How does a small helical binder cover a surface where greasy leucines and phenylalanines sit right beside charged glutamates and lysines? That was the problem posed by this site on a putative PIN-family toxin component of a toxin-antitoxin system from an Elusimicrobiota bacterium. All structures and binding effects described here came from computation, not experiment.

Target sequence: MKKIVVDTNIFISALLGSKSCQQIYEFLKEDKFQLVISENLVTELKSTLILAKFEFTKEEIDELIEHVLQKAQKVESTVKIDICRDPKDNIIIECAIAGKADFIVTGDEDLLTLKSFRKIPIITPKKFLEIIS

Starting 73-residue minibinder: MSELQKEFLEVAQEIIEILKKKIKKAKKNGEDYKELEKLFYKIPRIFFIFWFLNLPDEEILKEFQNYLEELKQ

Modelled complex:
């Protein structure tokens, strides 16, 4: 079973109707891969949902996060990475290293431009779906 | 995805697409689109919560289907 870290913006893309991003979360529900998440990445996901124009209630956010945590392997990041301008991107890489992820899945061009970090490939949702289908 | 969830997704996606087009048209014409924009964010929120948490409800699906038909008119 492949272990992946998913950029929190993939969650927002799924909400906005991206079929590839929705398929990733369908595969999560079907246990087709192991999601890896860190405390910092959970905090980032909560912040993203709070700031989004969807007007989620606190209760809705708590339920969504609880569901993610039930499916995810939670890891503790011990390595500080500072190679990206956006702190969120560094948090994603730190999580992937801590969890020994097979892939980082993102639509972020800054991350995708790296192509990989410490032999962990950084790929699009579409590419990931091609690999596991 | 169950057949109920699949149908719910299809209806929600059609509603979102129609709302996108109506908002784009309203912006081009200088018309008020604030109510359409609120719905554009509300529909995917409702769908995602029910879909993601495995809570699809036939009553909610029927309401989305009825709204979709209203939008097509």
């Amino acid at each position: 079973m492949k272990k992946i870290v998913v950029d929190t913006n993939i969650f927002i893309s799924a909400l906005l109707g991206s079929k590839s991003c929705q398929q990733i979360y369908e595969f999560l529900k079907e246990d087709k891969f192991q999601l890896v998440i860190s405390e910092n990445l959970v905090t980032e996901l909560k912040s993203t949902l709070i700031l989004a124009k969807f007007e989620f209630t606190k209760e809705e956010i708590d339920e969504l996060i609880e569901h993610v945590l039930q499916k995810a392997q939670k890891v503790e990041s011990t390595v500080k990475i500072d190679i990206c301008r956006d702190p969120k991107d560094n948090i994603i890489i730190e999580c992937a290293i801590a969890g020994k992820a097979d892939f980082i899945v993102t639509g972020d061009e800054d991350l995708l431009t790296l192509k990989s970090f410490r032999k962990i490939p950084i790929i699009t949702p579409k590419k990931f779906l091609e690999i596991i289908s | 995805m169950s057949e109920l969830q699949k149908e719910f997704l299809e209806v929600a996606q059609e509603i979102i697409e129609i709302l996108k087009k109506k908002i784009k048209k309203a912006k081009k014409n200088g018309e008020d689109y604030k109510e359409l924009e609120k719905l554009f964010y509300k529909i995917p929120r409702i769908f995602f919560i029910f879909w993601f948490l495995n809570l699809p409800d036939e009553e909610i699906l029927k309401e989305f289907q009825n709204y979709l038909e209203e939008l097509k008119q």

The binder met the target mainly through its second helix, from Y41 to L53. Each step made swaps in the template, meaning the best design so far.

Step 1 combined M1→F at the binder's N-terminus with Y41→H in helix 2, and predicted association was disfavored relative to the template. M1 had touched target E26 and made a backbone hydrogen bond with it, while Y41 had rested on target K53 and F54. Histidine may have covered that patch less well, but the variant could not be placed reliably.

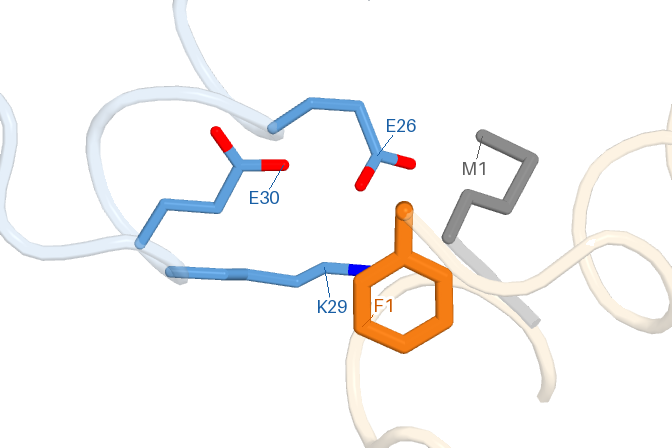
M1→F near target E26, K29 and E30, with the old side chain gray, the new one orange and target residues blue. The close-ups each come from a single predicted structure, whose polar contacts are dashed; the discussion ignores those that don't recur across predictions.

Step 2 made I49→H and F52→H in helix 2; the binder was now predicted to bind less readily. I49 had leaned on target F56 and E60, and F52 had nestled among target F11, Y25, L64, H67 and V68. No dependable pose emerged, though polar imidazoles plausibly suited these largely greasy surroundings poorly.

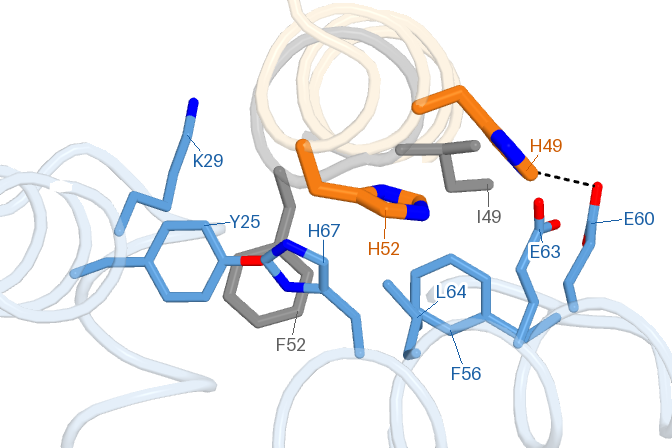
I49→H and F52→H with target Y25, F56, E60, L64 and H67.

With Y41→R and F52→I introduced in step 3, the computed verdict was impairment. Both swaps removed aromatic rings, one from target K53 and F54, the other from the pocket around target F11. The new geometry was uncertain, and neither loss could be blamed alone.

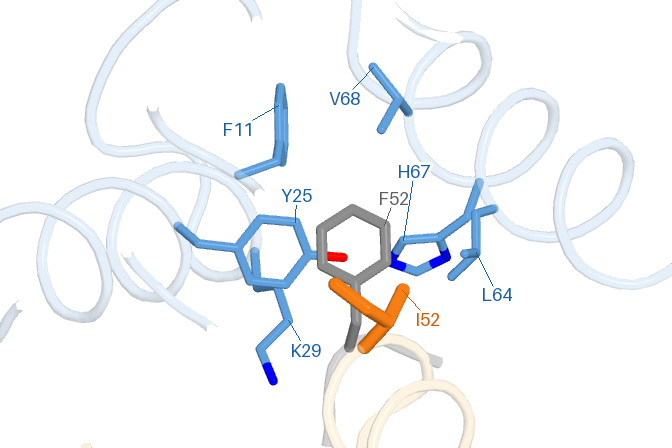
F52→I among target F11, Y25, L64, H67 and V68.

For the binder carrying P44→R and R45→K in helix 2, step 4, modelled association was favored, and it became the template. P44 had touched only target F54, whereas R44 also reached L16. K45 kept the old contacts with target F54 and F56 and the salt bridge to E60, while adding packing on E60 and a hydrogen bond to the E55 backbone. Elsewhere, binder F48 gained target A14, and binder M1 and Q13 lost their hydrogen bonds to the target. Removing a proline may also have steadied the helix.

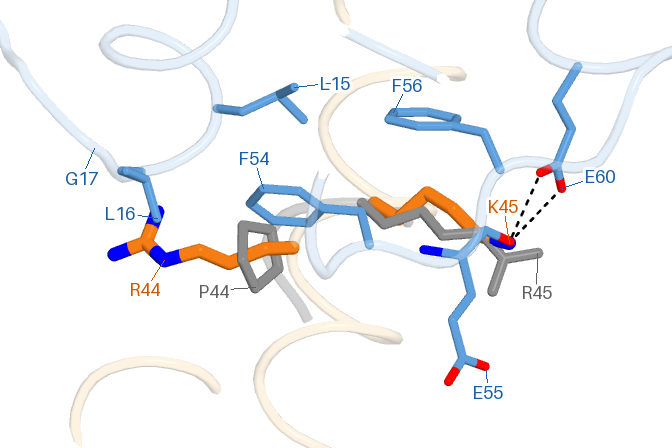
P44→R and R45→K with target L16, F54, E55, F56 and E60.

Step 5 brought R44→L and K45→Y; the binder was expected to bind far less readily. Its placement was unresolved, but tyrosine could not have replaced lysine's salt bridge to target E60, and leucine offered less reach than arginine toward target L16.

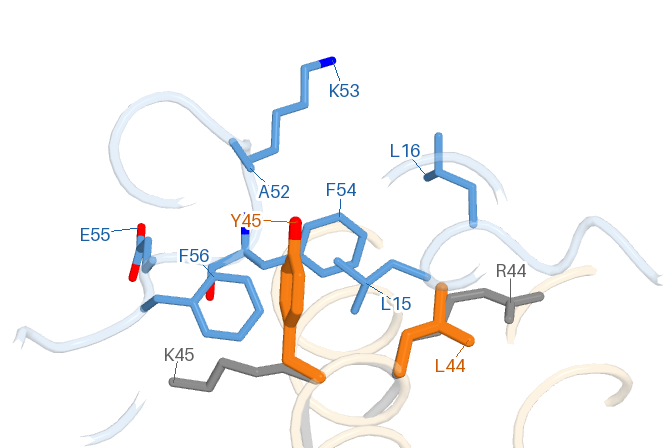
R44→L and K45→Y laid onto the earlier design's pose, near target L16, F54, E55 and F56.

When step 6 introduced K45→R and, at the end of helix 2, L53→N, the prediction was impairment, with no trustworthy pose. L53 had lain against target E63, L64 and H67, where asparagine would offer less nonpolar surface. Arginine preserved the charge at 45 but perhaps not lysine's fit.

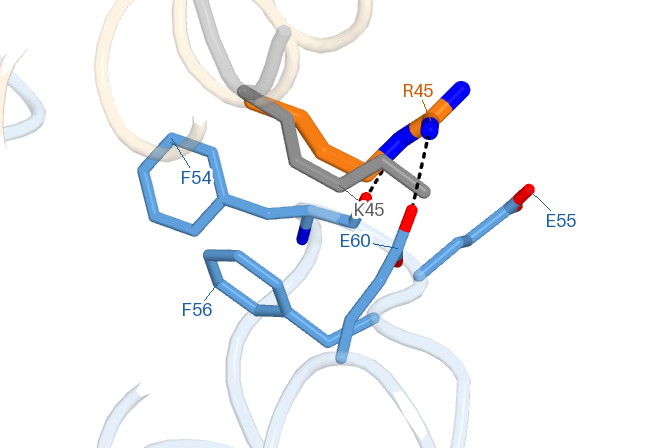
K45→R beside target F54, E55, F56 and E60.

With M1→K and R44→Q in step 7, predicted association was about on par with the template, which stayed in place. M1 had only grazed target E26, and K1 found no lasting partner. Q44 still touched target L16 and F54 and hydrogen-bonded to the L16 backbone, suggesting that position 44 did not need a positive charge.

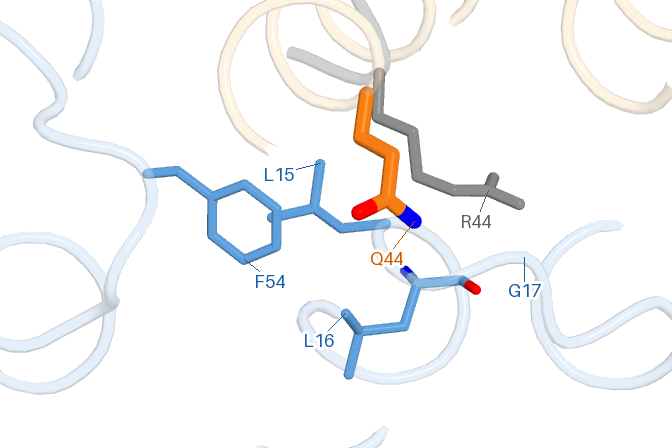
R44→Q with target L15, L16, G17 and F54.

Step 8 made R44→Y and L53→A; the modelled binder bound less readily and had no clear orientation. Alanine probably gave up much of leucine's packing on target E63, L64 and H67, though a rigid ring beside target L16 and F54 could also have contributed.

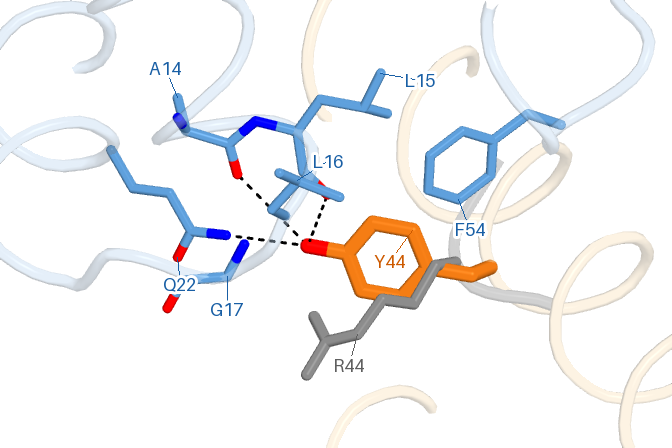
R44→Y near target L15, L16, Q22 and F54.

For F48→M and L53→V in step 9, the computed verdict was severe impairment. F48, in helix 2, had sat against target F11, A14 and L15, and L53 against target E63, L64 and H67. No reliable complex was obtained, but since both replacements were nonpolar, shape and size seemed to matter beyond greasiness.

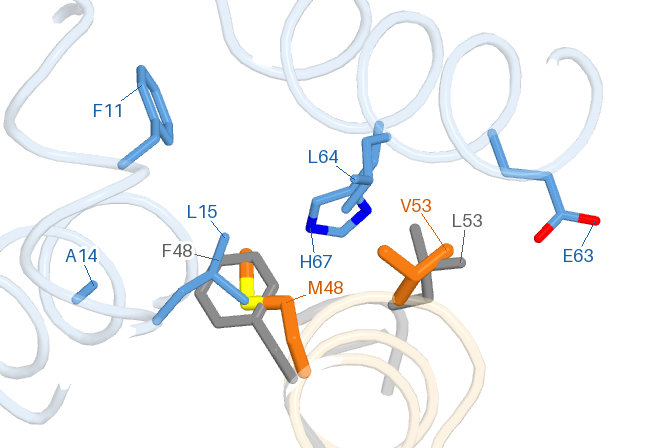
F48→M and L53→V with target F11, A14, L15, E63, L64 and H67.

For the binder carrying L39→T in helix 2 and P56→S in the following loop, step 10, predicted association was strongly favored, making it the new template. Neither position held a steady target contact before or after, so the contacts did not explain the gain. An effect on the binder's own conformation was one possibility.

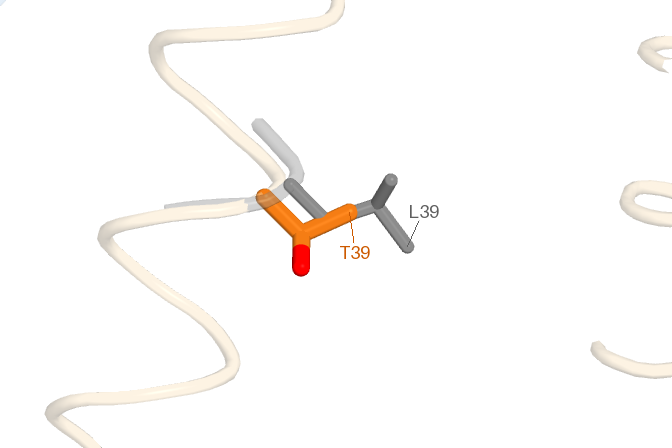
L39→T, with no target residue near enough to draw.

Step 11 put R44→P and F47→N into helix 2; the binder was now predicted to bind far less readily. In this template R44 had touched target L15, L16 and F54 and hydrogen-bonded to the L16 backbone. Proline kept only F54 and, lacking an amide hydrogen, may have disturbed the helix. N47 also lost phenylalanine's faint contact with target Q22, so proline was not necessarily the whole cause.

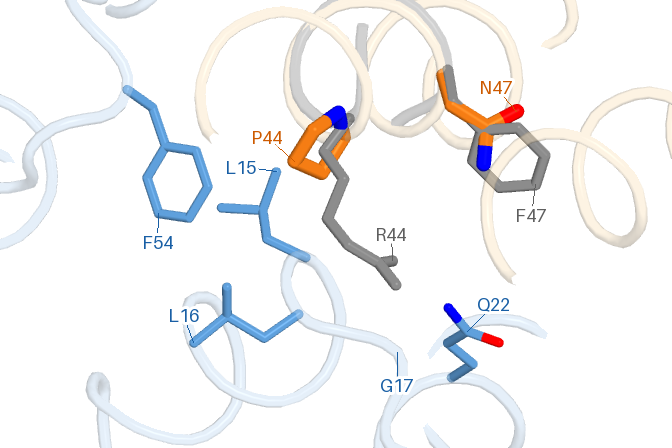
R44→P and F47→N with target L15, L16, Q22 and F54.

Once E37→D and I49→M entered helix 2 in step 12, the modelled verdict was improvement, and both were carried forward. E37 had lacked a steady partner, but the shorter D37 formed a salt bridge with target K53. M49 kept target E60 and traded F56 for L64. Either the ion pair or methionine's flexible packing could have been responsible.

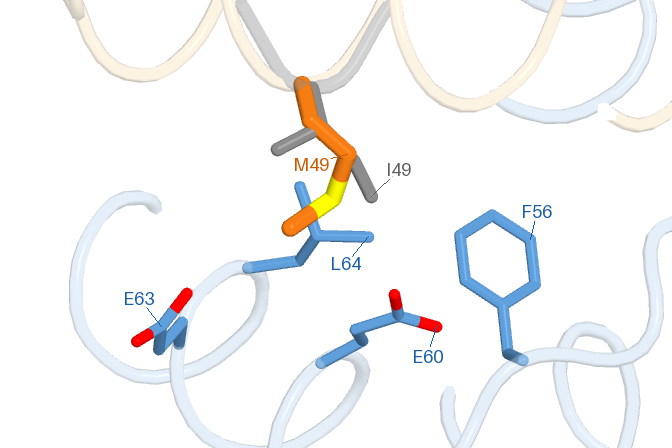
I49→M with target F56, E60, E63 and L64.

With K45→E and M49→T in step 13, computed association was strongly disfavored, and no convincing pose remained. The charge reversal would have turned the salt bridge with target E60 into a repulsion, while threonine was probably too short to match methionine's reach to target L64.

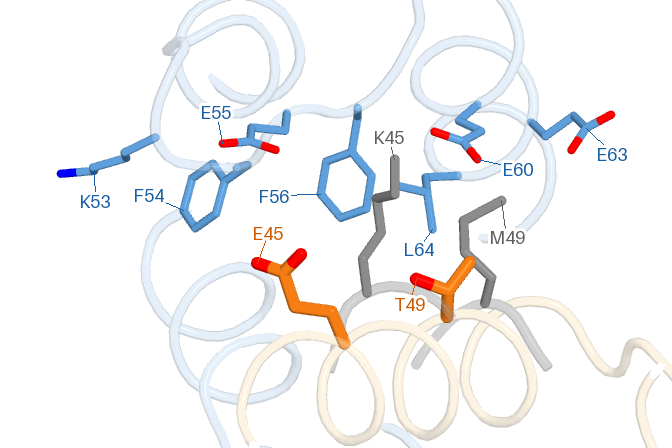
K45→E and M49→T near target F54, E55, F56, E60 and L64.

Step 14 made F50→A in helix 2 and E70→A in helix 3; the binder was expected to bind less readily. Neither position engaged the target steadily in either form, leaving no explanation at the interface. F50 may have helped support the binder's fold.

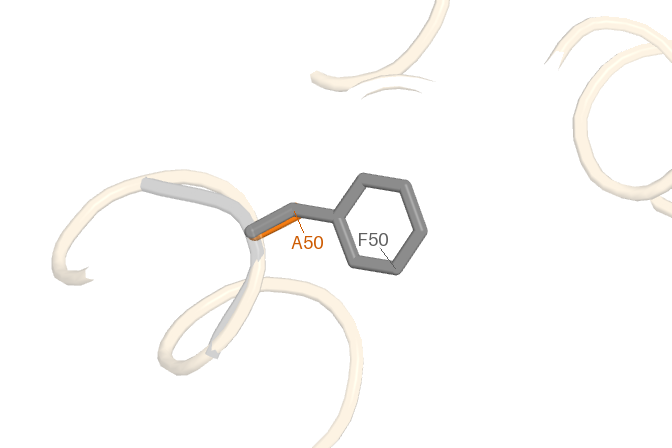
F50→A, with no target residue within drawing distance.

When step 15 introduced Q5→K in helix 1 and N66→K in helix 3, the prediction was impairment. Neither original residue had a steady target contact, and K66 gained none, but K5 sat close to target K29. That repulsion plausibly outweighed a contact gained between binder R44 and target L15.

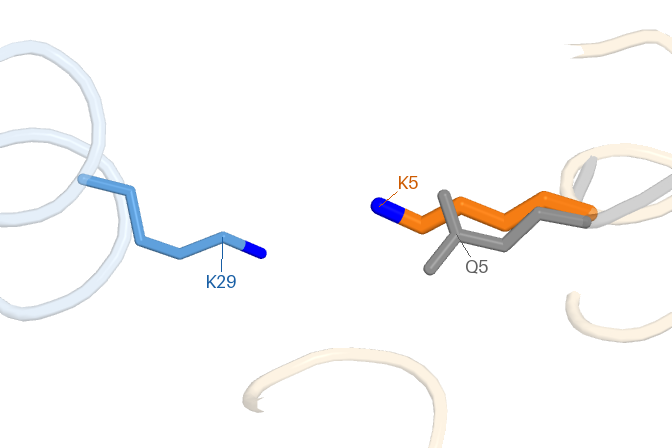
Q5→K beside target K29.

For the binder carrying F48→E and F52→Y, step 16, predicted association was strongly disfavored, and the pose changed. Together the phenylalanines had covered target F11, A14, L15, Y25, L64, H67 and V68. Now E48 held on to nothing, and Y52 touched target L51 instead. The cost of burying a carboxylate, and perhaps a hydroxyl, likely drove the binder off that patch.

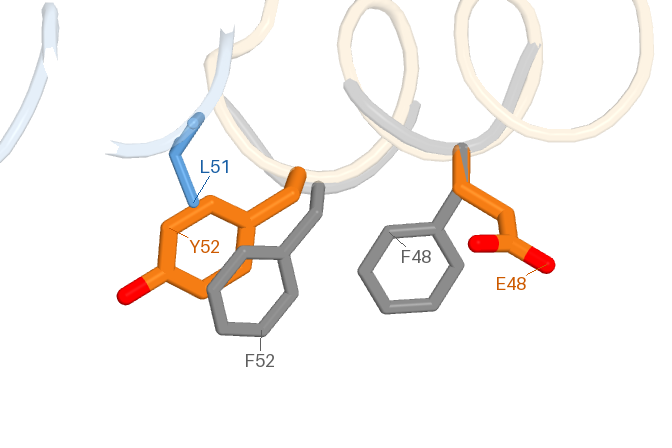
F48→E and F52→Y with target L51, the old binder laid onto the new pose.

Step 17 made K38→F and K45→G in helix 2; the modelled binder bound less readily. F38 settled against target E55, which K38 had only brushed. G45, however, merely skimmed target L15, F54 and F56, losing the E60 salt bridge and the E55 backbone hydrogen bond. Binder D37 also lost its bridge to target K53, and the added packing apparently did not compensate.

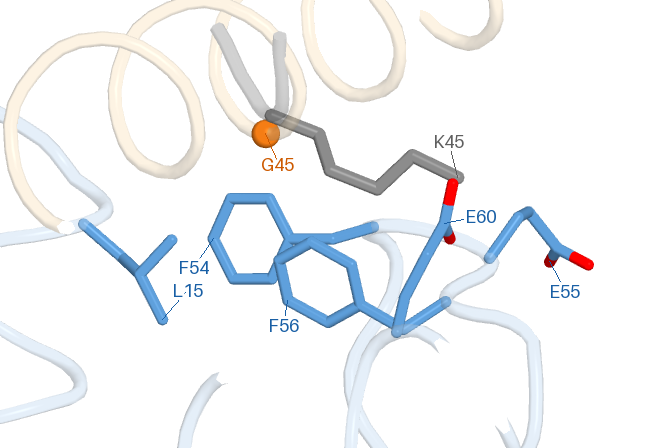
K45→G with target L15, F54, E55, F56 and E60.

The best design was therefore the template from step 12, carrying E37→D, L39→T, P44→R, R45→K, I49→M and P56→S. It was predicted to bind far better than the start, with a confidently modelled interface.

Final sequence: MSELQKEFLEVAQEIIEILKKKIKKAKKNGEDYKELDKTFYKIRKIFFMFWFLNLSDEEILKEFQNYLEELKQ

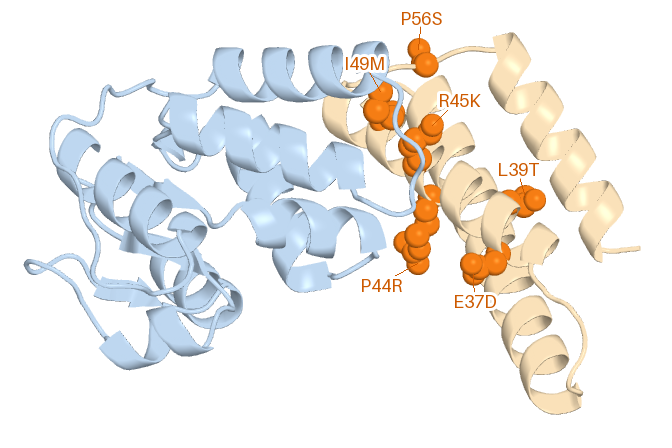
The whole final complex, with the target pale blue, the binder pale orange and side chains that differ from the start as orange spheres.

Overall, the predictions favored a helix with a nonpolar center and polar partners at its edges. Binder F48 and F52 covered the target patch around F11, L15, Y25 and L64, flanked by M49 and L53. Binder Y41 lay on target L16, K53 and F54, while K45 paired with target E60 and D37 with target K53. Position 44 accommodated a long polar side chain, arginine or glutamine, reaching target L16. Binder W51 and N54 supplied hydrogen bonds around target E26 and K29 but were never varied. Away from the interface, T39 and S56 were favored together.

The predictions argued against polar or smaller residues in the nonpolar center, proline at 44, an acid, tyrosine or glycine at 45, and a positive charge near target K29. Because the swaps came in pairs, each of these single-position preferences remained an inference.